# Shaping a minibinder for PTS glucose transporter subunit IIA

The surface this binder covers is largely hydrophobic, with polar and charged side chains scattered around it. It belongs to PTS glucose transporter subunit IIA from Mycoplasmopsis cynos and takes in a stretch near the N-terminus, some strands and several loops. All structures and binding changes described here are a computer model's predictions, not laboratory observations.

Target sequence: MQKLKKFAHLITKDSSEINKEDFKQTNATQCHASKTSKQVVLSPTSGKIVSLKELNDGIFSNNMVGEGVAILLEKDNKIVAPFDGKITLLTANKNQLIFSSKEHVEVVMVLGLNSYKLDGIGIEAKVKANQEVKAGEVLFELDLAKFENENIDKHIIICATESSLLNKIKNLSVDAKRGVELFELE

Starting binder, 65 residues: MKKISKKAKKMFEAVIKKFEKENDPEAKEFIKKFRQDKVTEEEFVAFFKKYEPDALVVLAAFGSS

This is the structural model for those sequences.
């Protein structure tokens, strides 16, 4: 458990400067969160909703991370916060992140399969890791021309993790409109 | 790996098993070391960067619980 959190510094650019303070800890995770029976999740972007099963990637498509969906980008290039919270981990390539609320709801987001190939080019972070943000606040702007030129996948994945306090999807919307309710977690 | 959930341990094994049938000596060597608990943190991350780069964040997500 503790060793997997230590892996975070090997996959982030700024982990040594931000995450060292966060790592003193321990078994204190038995602290009880307040009772929250439901979390509204705003769509992080606009596009076509695609089931994770259709991705055929082997990890997300086999439900190995948790319940979620993909959103296939069409014209939208902005990624917004799905709920009040912060980016608790951002990979060095800025293409994968963990977003967490104070209520311990946690999602993984992936900004295009194979987008690691961009090495961060064309993914502009608008906030820093551990910066508190409100639902709907812009987290990233994507250079879709760069995605197209480099043949980068345009599915935005959002999955609740096993460790999330609420991790079962209910009331999945038929449309993904940026900043509008996409589903609820319970 | 020590102190990871049973689900996380099963998931890492399932991911690694995908490469067991491939004719890839580097992957076979990593799998052998992983099952012997001889893989360092750096080697583990390097393997995922090369073979499952789209799911690097999964390593950290399983460590948070």
């Amino acid at each position: 458990m503790q060793k997997l959190k230590k892996f975070a510094h090997l996959i982030t650019k700024d982990s040594s400067e931000i995450n060292k303070e966060d790592f003193k800890q321990t078994n204190a995770t038995q602290c009880h969160a307040s009772k929250t029976s439901k979390q509204v999740v705003l769509s992080p972007t606009s596009g076509k909703i695609v089931s994770l099963k259709e991705l055929n990637d082997g990890i997300f498509s086999n439900n190995m991370v948790g319940e979620g969906v993909a959103i296939l980008l069409e014209k939208d290039n902005k990624i917004v916060a799905p709920f009040d919270g912060k980016i608790t981990l951002l990979t060095a390539n800025k293409n994968q992140l963990i977003f967490s609320s104070k209520e311990h709801v946690e999602v993984v987001m992936v900004l295009g399969l194979n987008s690691y190939k961009l090495d961060g080019i064309g993914i502009e972070a608008k906030v820093k890791a551990n910066q508190e943000v409100k639902a709907g606040e812009v987290l990233f702007e994507l250079d879709l021309a760069k995605f197209e030129n480099e043949n980068i996948d345009k599915h935005i994945i959002i999955c609740a993790t096993e460790s999330s306090l609420l991790n079962k999807i209910k009331n999945l919307s038929v449309d993904a409109k940026r900043g509008v309710e996409l589903f609820e977690l319970e | 790996m020590k102190k990871i959930s049973k689900k996380a341990k099963k998931m890492f094994e399932a991911v690694i098993k995908k490469f067991e049938k491939e004719n890839d000596p580097e992957a076979k060597e990593f799998i052998k070391k992983f099952r012997q608990d001889k893989v360092t943190e750096e080697e583990f991350v390097a393997f995922f960067k090369k073979y499952e780069p789209d799911a690097l964040v999964v390593l950290a997500a399983f460590g948070s619980s």

Each step alters the template, meaning the best design so far, and is compared with it.

## 1. A55H

What is the likely effect of A55H? A large predicted gain in binding.

The binder's A55, in the loop before its fourth helix, reaches only target I59. Histidine keeps that contact, packs against target D57 and F60, and hydrogen-bonds to D57. A ring that can donate a hydrogen bond seems well suited to a spot where an acid adjoins hydrophobic side chains. Elsewhere, binder S64 gains a hydrogen bond to target K5. The change enters the template.

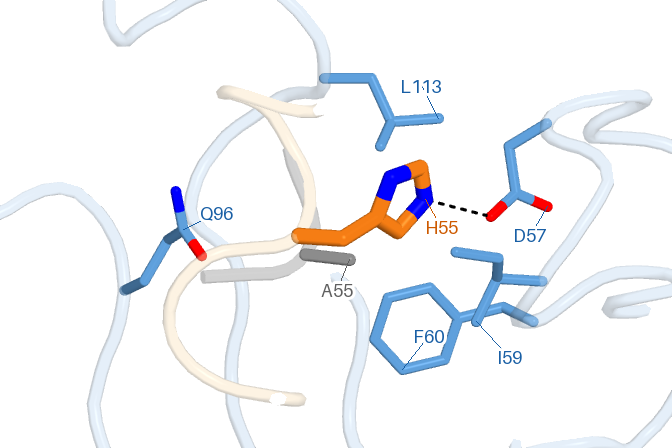
A55H beside target D57, I59 and F60, with the old side chain gray, the new one orange and target residues blue. Only one of the repeated predictions is pictured each time, with dashes for its possible hydrogen bonds; the discussion ignores those that don't recur across predictions.

## 2. F62I

Does the F62I variant bind more tightly or more loosely than the template? More tightly, the model predicts.

In the fourth helix, phenylalanine rests on target M64 and V65, whereas isoleucine only grazes M64. However, binder V58 now meets target F60, and binder S64 trades its hydrogen bond with target K5 for one with the backbone of K6. The smaller residue may let the helix settle better. The change is kept.

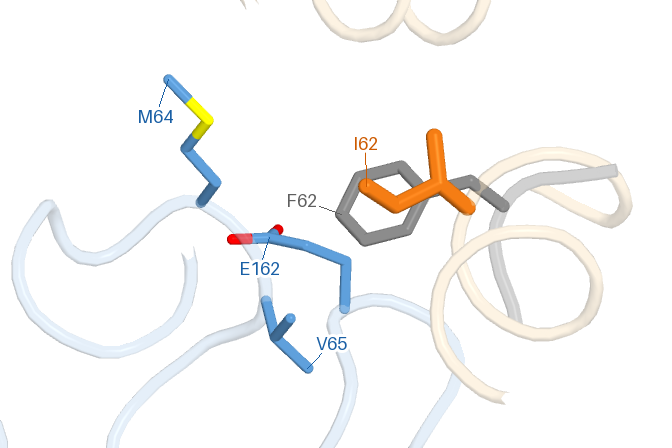
F62I near target M64, V65 and E162.

## 3. E42K+V45A+L59T

Is E42K+V45A+L59T likely to harm binding? Yes, the predicted harm is severe.

In the template, the binder's third helix lays E42 on target L10 and V45 on target F7, L10 and I11, while binder L59 also covers F7. The model cannot place the variant reliably. Stripping hydrophobic cover from this patch is a plausible cause, though no single change can be blamed. The template stays.

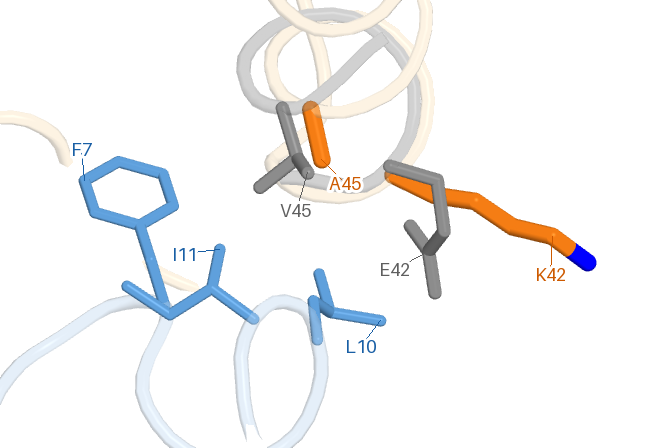
V45A and E42K, overlaid on the template's pose, with target F7, L10 and I11.

## 4. E41R+E42D+F44Q

After E41R+E42D+F44Q, how well does the binder bind? Probably less well than before.

All three sit in the third helix. R41 still touches target F7 but lacks the glutamate's salt bridge to target K6, putting like charges near each other. D42 keeps the contact with target L10, while Q44 loses the phenylalanine's hold on F7. Either loss could matter, and the set is dropped.

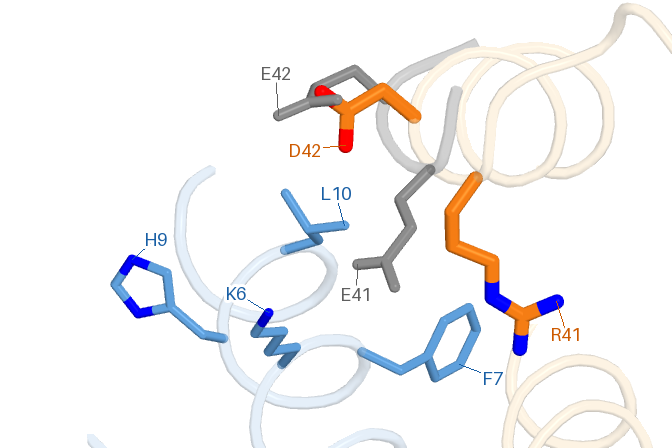
E41R and E42D beside target K6, F7 and L10.

## 5. A60F

Is the predicted effect of A60F on affinity positive, negative or null? Strongly negative.

This fourth-helix alanine lightly brushes target K5, K6, F7, I11 and L89. Phenylalanine packs against target F7, L10 and L89, but the binder shifts, and its I4, E41 and E42 lose packing contacts. The space seems too tight for a ring, so alanine remains.

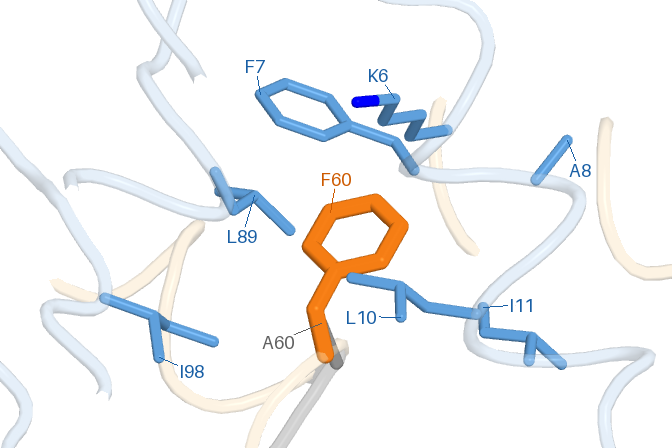
A60F among target F7, L10, I11 and L89.

## 6. A61L

Is A61L likely to make the binder stickier toward the target? No, likely much less sticky.

The next alanine in the helix lies just within reach of target I98, V108, T161 and S163. Leucine presses on T161, while binder V58 comes away from target I59 and F60, and binder I4 from target K6. Extra bulk may prop the helix off the surface. The template is unchanged.

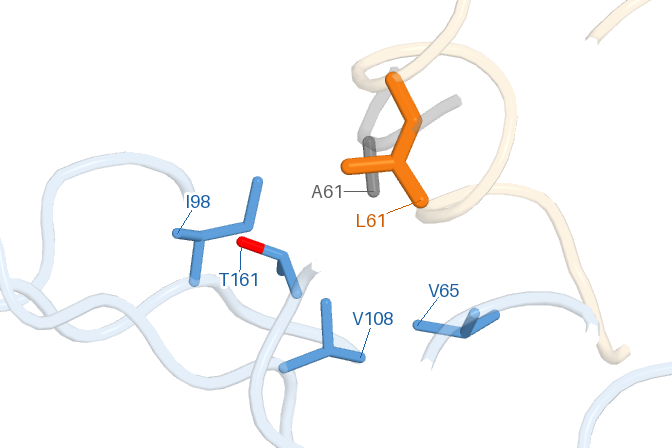
A61L facing target I98, V108 and T161.

## 7. V15I+D54N+L59I

What does V15I+D54N+L59I probably do? It improves predicted binding.

In the binder's first helix, I15 keeps valine's contact with target I59 and extends to M64. In the loop, N54 packs on target L113 and Y116 as aspartate did, and adds a backbone hydrogen bond to target Q96. Binder I59 covers target F7 as leucine did. Elsewhere, binder L56 gains target I11 and binder V57 loses target V108. Better hydrophobic reach and loop anchoring could both contribute, but their shares cannot be separated. All three join the template.

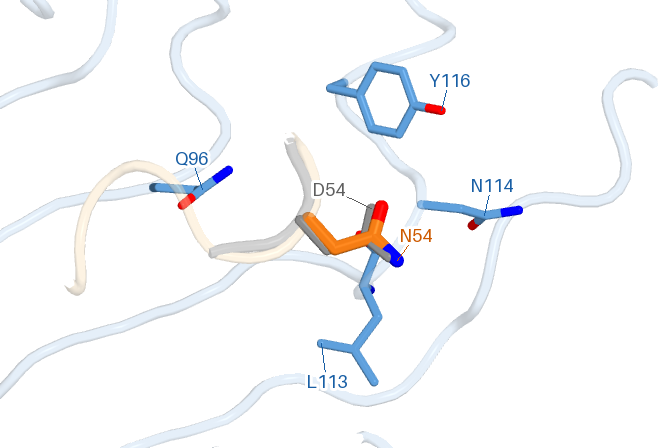
D54N with target Q96, L113, N114 and Y116.

## 8. E52N

Would you expect E52N to tighten or loosen binding? The prediction is looser binding.

This loop glutamate only skims target I59, and the shorter, uncharged asparagine makes no lasting contact. So faint a contact hardly explains the result. Glutamate stays.

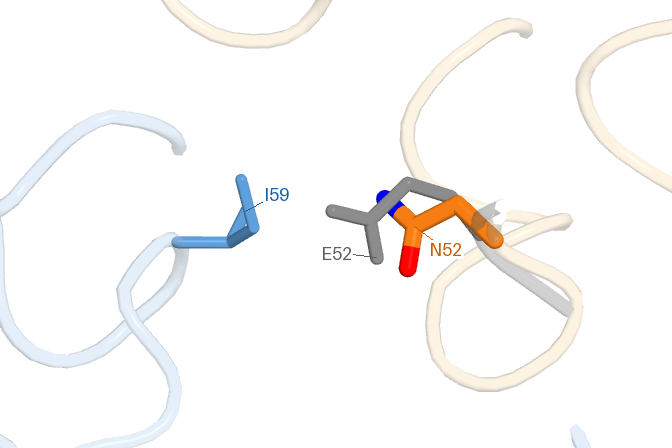
E52N near target I59.

## 9. A60F

Is A60F likely to be harmful in the present template? Yes, it likely weakens binding.

The ring packs on target F7, L10, I11 and L89, where alanine makes only glancing contacts. The binder moves again, and its M1, F12 and F44 all leave target F7. Crowding is the likely reading in both backgrounds, and the change is discarded.

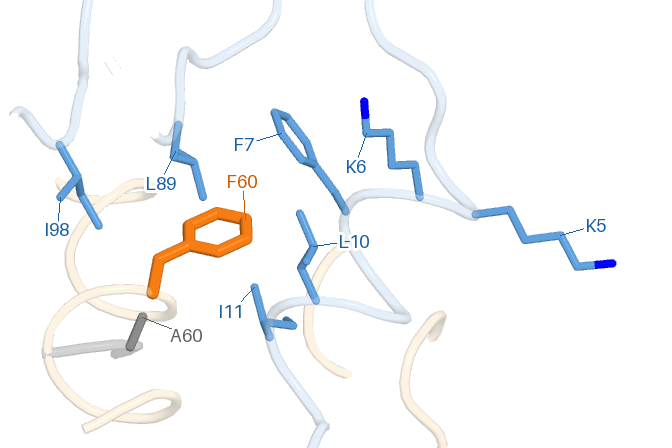
A60F surrounded by target F7, L10, I11 and L89.

## 10. E22Q

How well does the binder bind after E22Q? Probably about as well as before.

Neither side chain at this loop position has a lasting contact with the target, which may be why removing the charge matters so little. The template keeps E22.

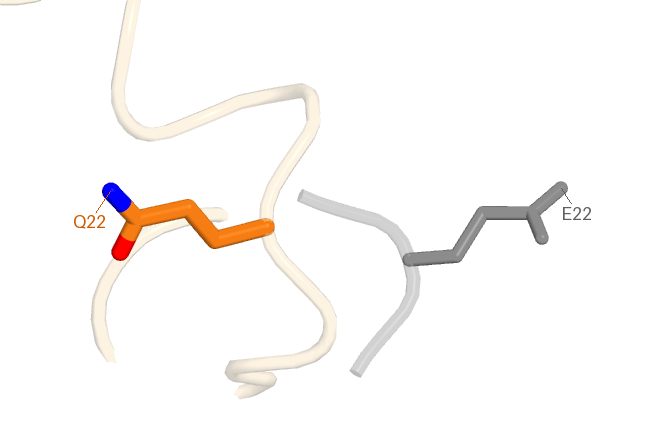
E22Q, with the old binder overlaid on the new pose and no target residue near enough to draw.

## 11. S65Q

Is the computed effect of S65Q on affinity positive, negative or null? Essentially null.

The binder's final serine grazes target E162, and the longer glutamine packs against it. A contact at a presumably mobile chain end seems to add little. Serine is retained.

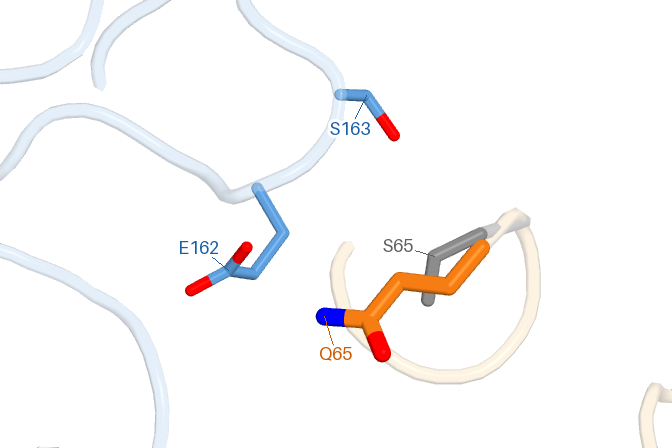
S65Q beside target E162 and S163.

## 12. A46D+A61L+I62F

Should A46D+A61L+I62F make the binder stickier? No, likely less sticky.

Binder position 46, in the third helix, makes no steady target contact before or after. L61 packs on target I98, V108 and T161, which alanine only brushes, and F62 lightly touches target M64, V65 and E162. Meanwhile binder F12, V45 and V58 lose target F7, I11 and I59, respectively. Added bulk in the fourth helix may disturb the fit, though the changes are not separated here. None is kept.

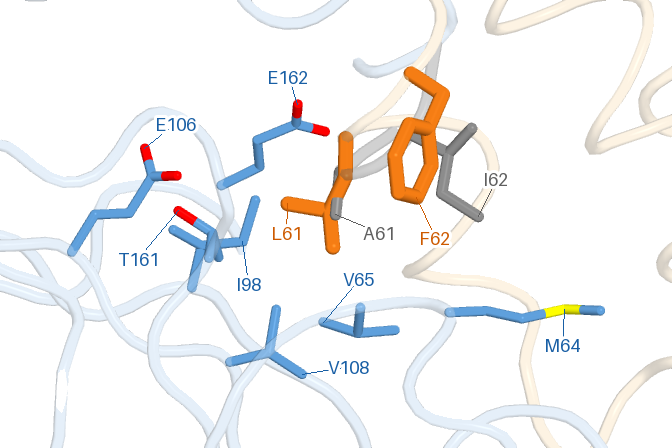
A61L and I62F with target M64, V65, I98, V108 and T161.

## 13. A14N

What is the likely effect of A14N? No real change in predicted binding.

Alanine and asparagine both just reach target M64 from the first helix. This peripheral spot apparently tolerates a small polar group without rewarding it. The template stands.

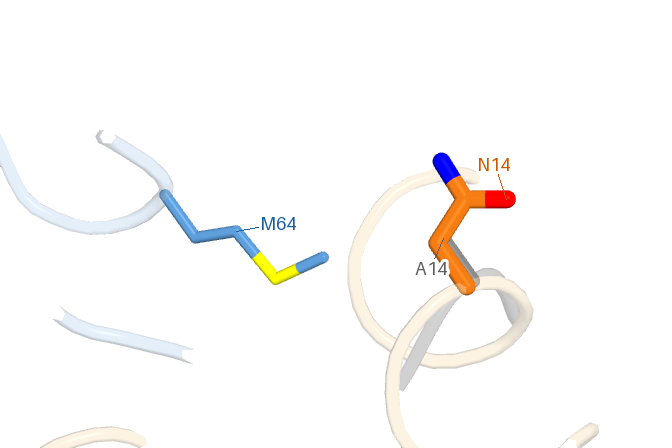
A14N next to target M64.

## 14. I62F

Does I62F alone give tighter or looser binding? Far looser, according to the model.

Isoleucine touches target M64 lightly. With phenylalanine restored, no dependable binding pose emerges, so the new contacts cannot be read. The result agrees with step 2 in favoring the smaller residue, which stays.

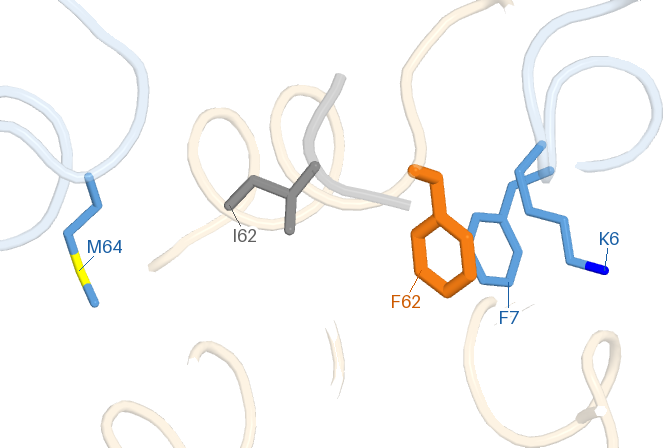
I62F, overlaid on the template's pose, with target K6, F7 and M64.

## 15. H55Y

Is H55Y likely to hurt binding? Yes, a large loss is predicted.

Like histidine, tyrosine hydrogen-bonds to target D57 and packs on target I59, F60 and L113. It also bonds to the backbone of D57, so its own contacts do not explain the loss. However, binder N54 swaps its bond with target Q96 for one with the backbone of N114, and binder F12 and I15 lose target F7 and M64. The larger ring may displace the loop. Histidine stays.

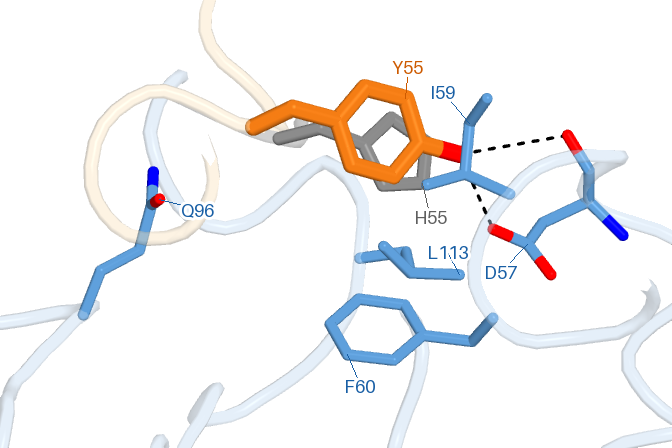
H55Y against target D57, I59, F60 and L113.

## What this target wants

The best design comes from step 7 and carries V15I+D54N+A55H+L59I+F62I. It is predicted to bind far better than the starting binder, with a confidently modelled interface.

Final sequence: MKKISKKAKKMFEAIIKKFEKENDPEAKEFIKKFRQDKVTEEEFVAFFKKYEPNHLVVIAAIGSS

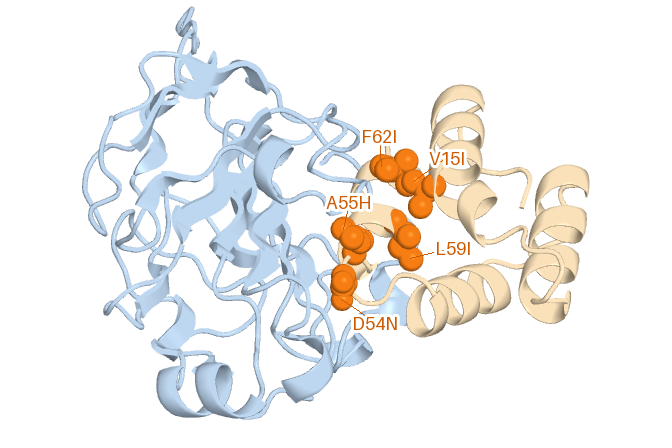
The final complex, with the target pale blue, the binder pale orange and the side chains that differ from the start as orange spheres.

The predictions favor a binder loop anchored by hydrogen bonds: the backbone of binder P53, N54, L56 and V57 engages target Q96, and H55 engages target D57. At binder position 55, histidine is preferred to both alanine and tyrosine.

Around that anchor, the favored design supplies hydrophobic cover. Binder F44, V45 and I59 shield the patch around target F7, binder V57 lies on target L97 and I98, and binder M11, I15 and V58 cover the target loop from I59 to V65. Salt bridges link binder E41 to target K6 and binder K7 to target E162.

The predictions also favor a compact fourth helix, with alanine at binder positions 60 and 61 and isoleucine rather than phenylalanine at 62. They argue against added bulk there, against combined changes that thin the cover on target F7, and against asparagine in place of binder E52. The changes tried at binder positions 14, 22 and 65 make little predicted difference.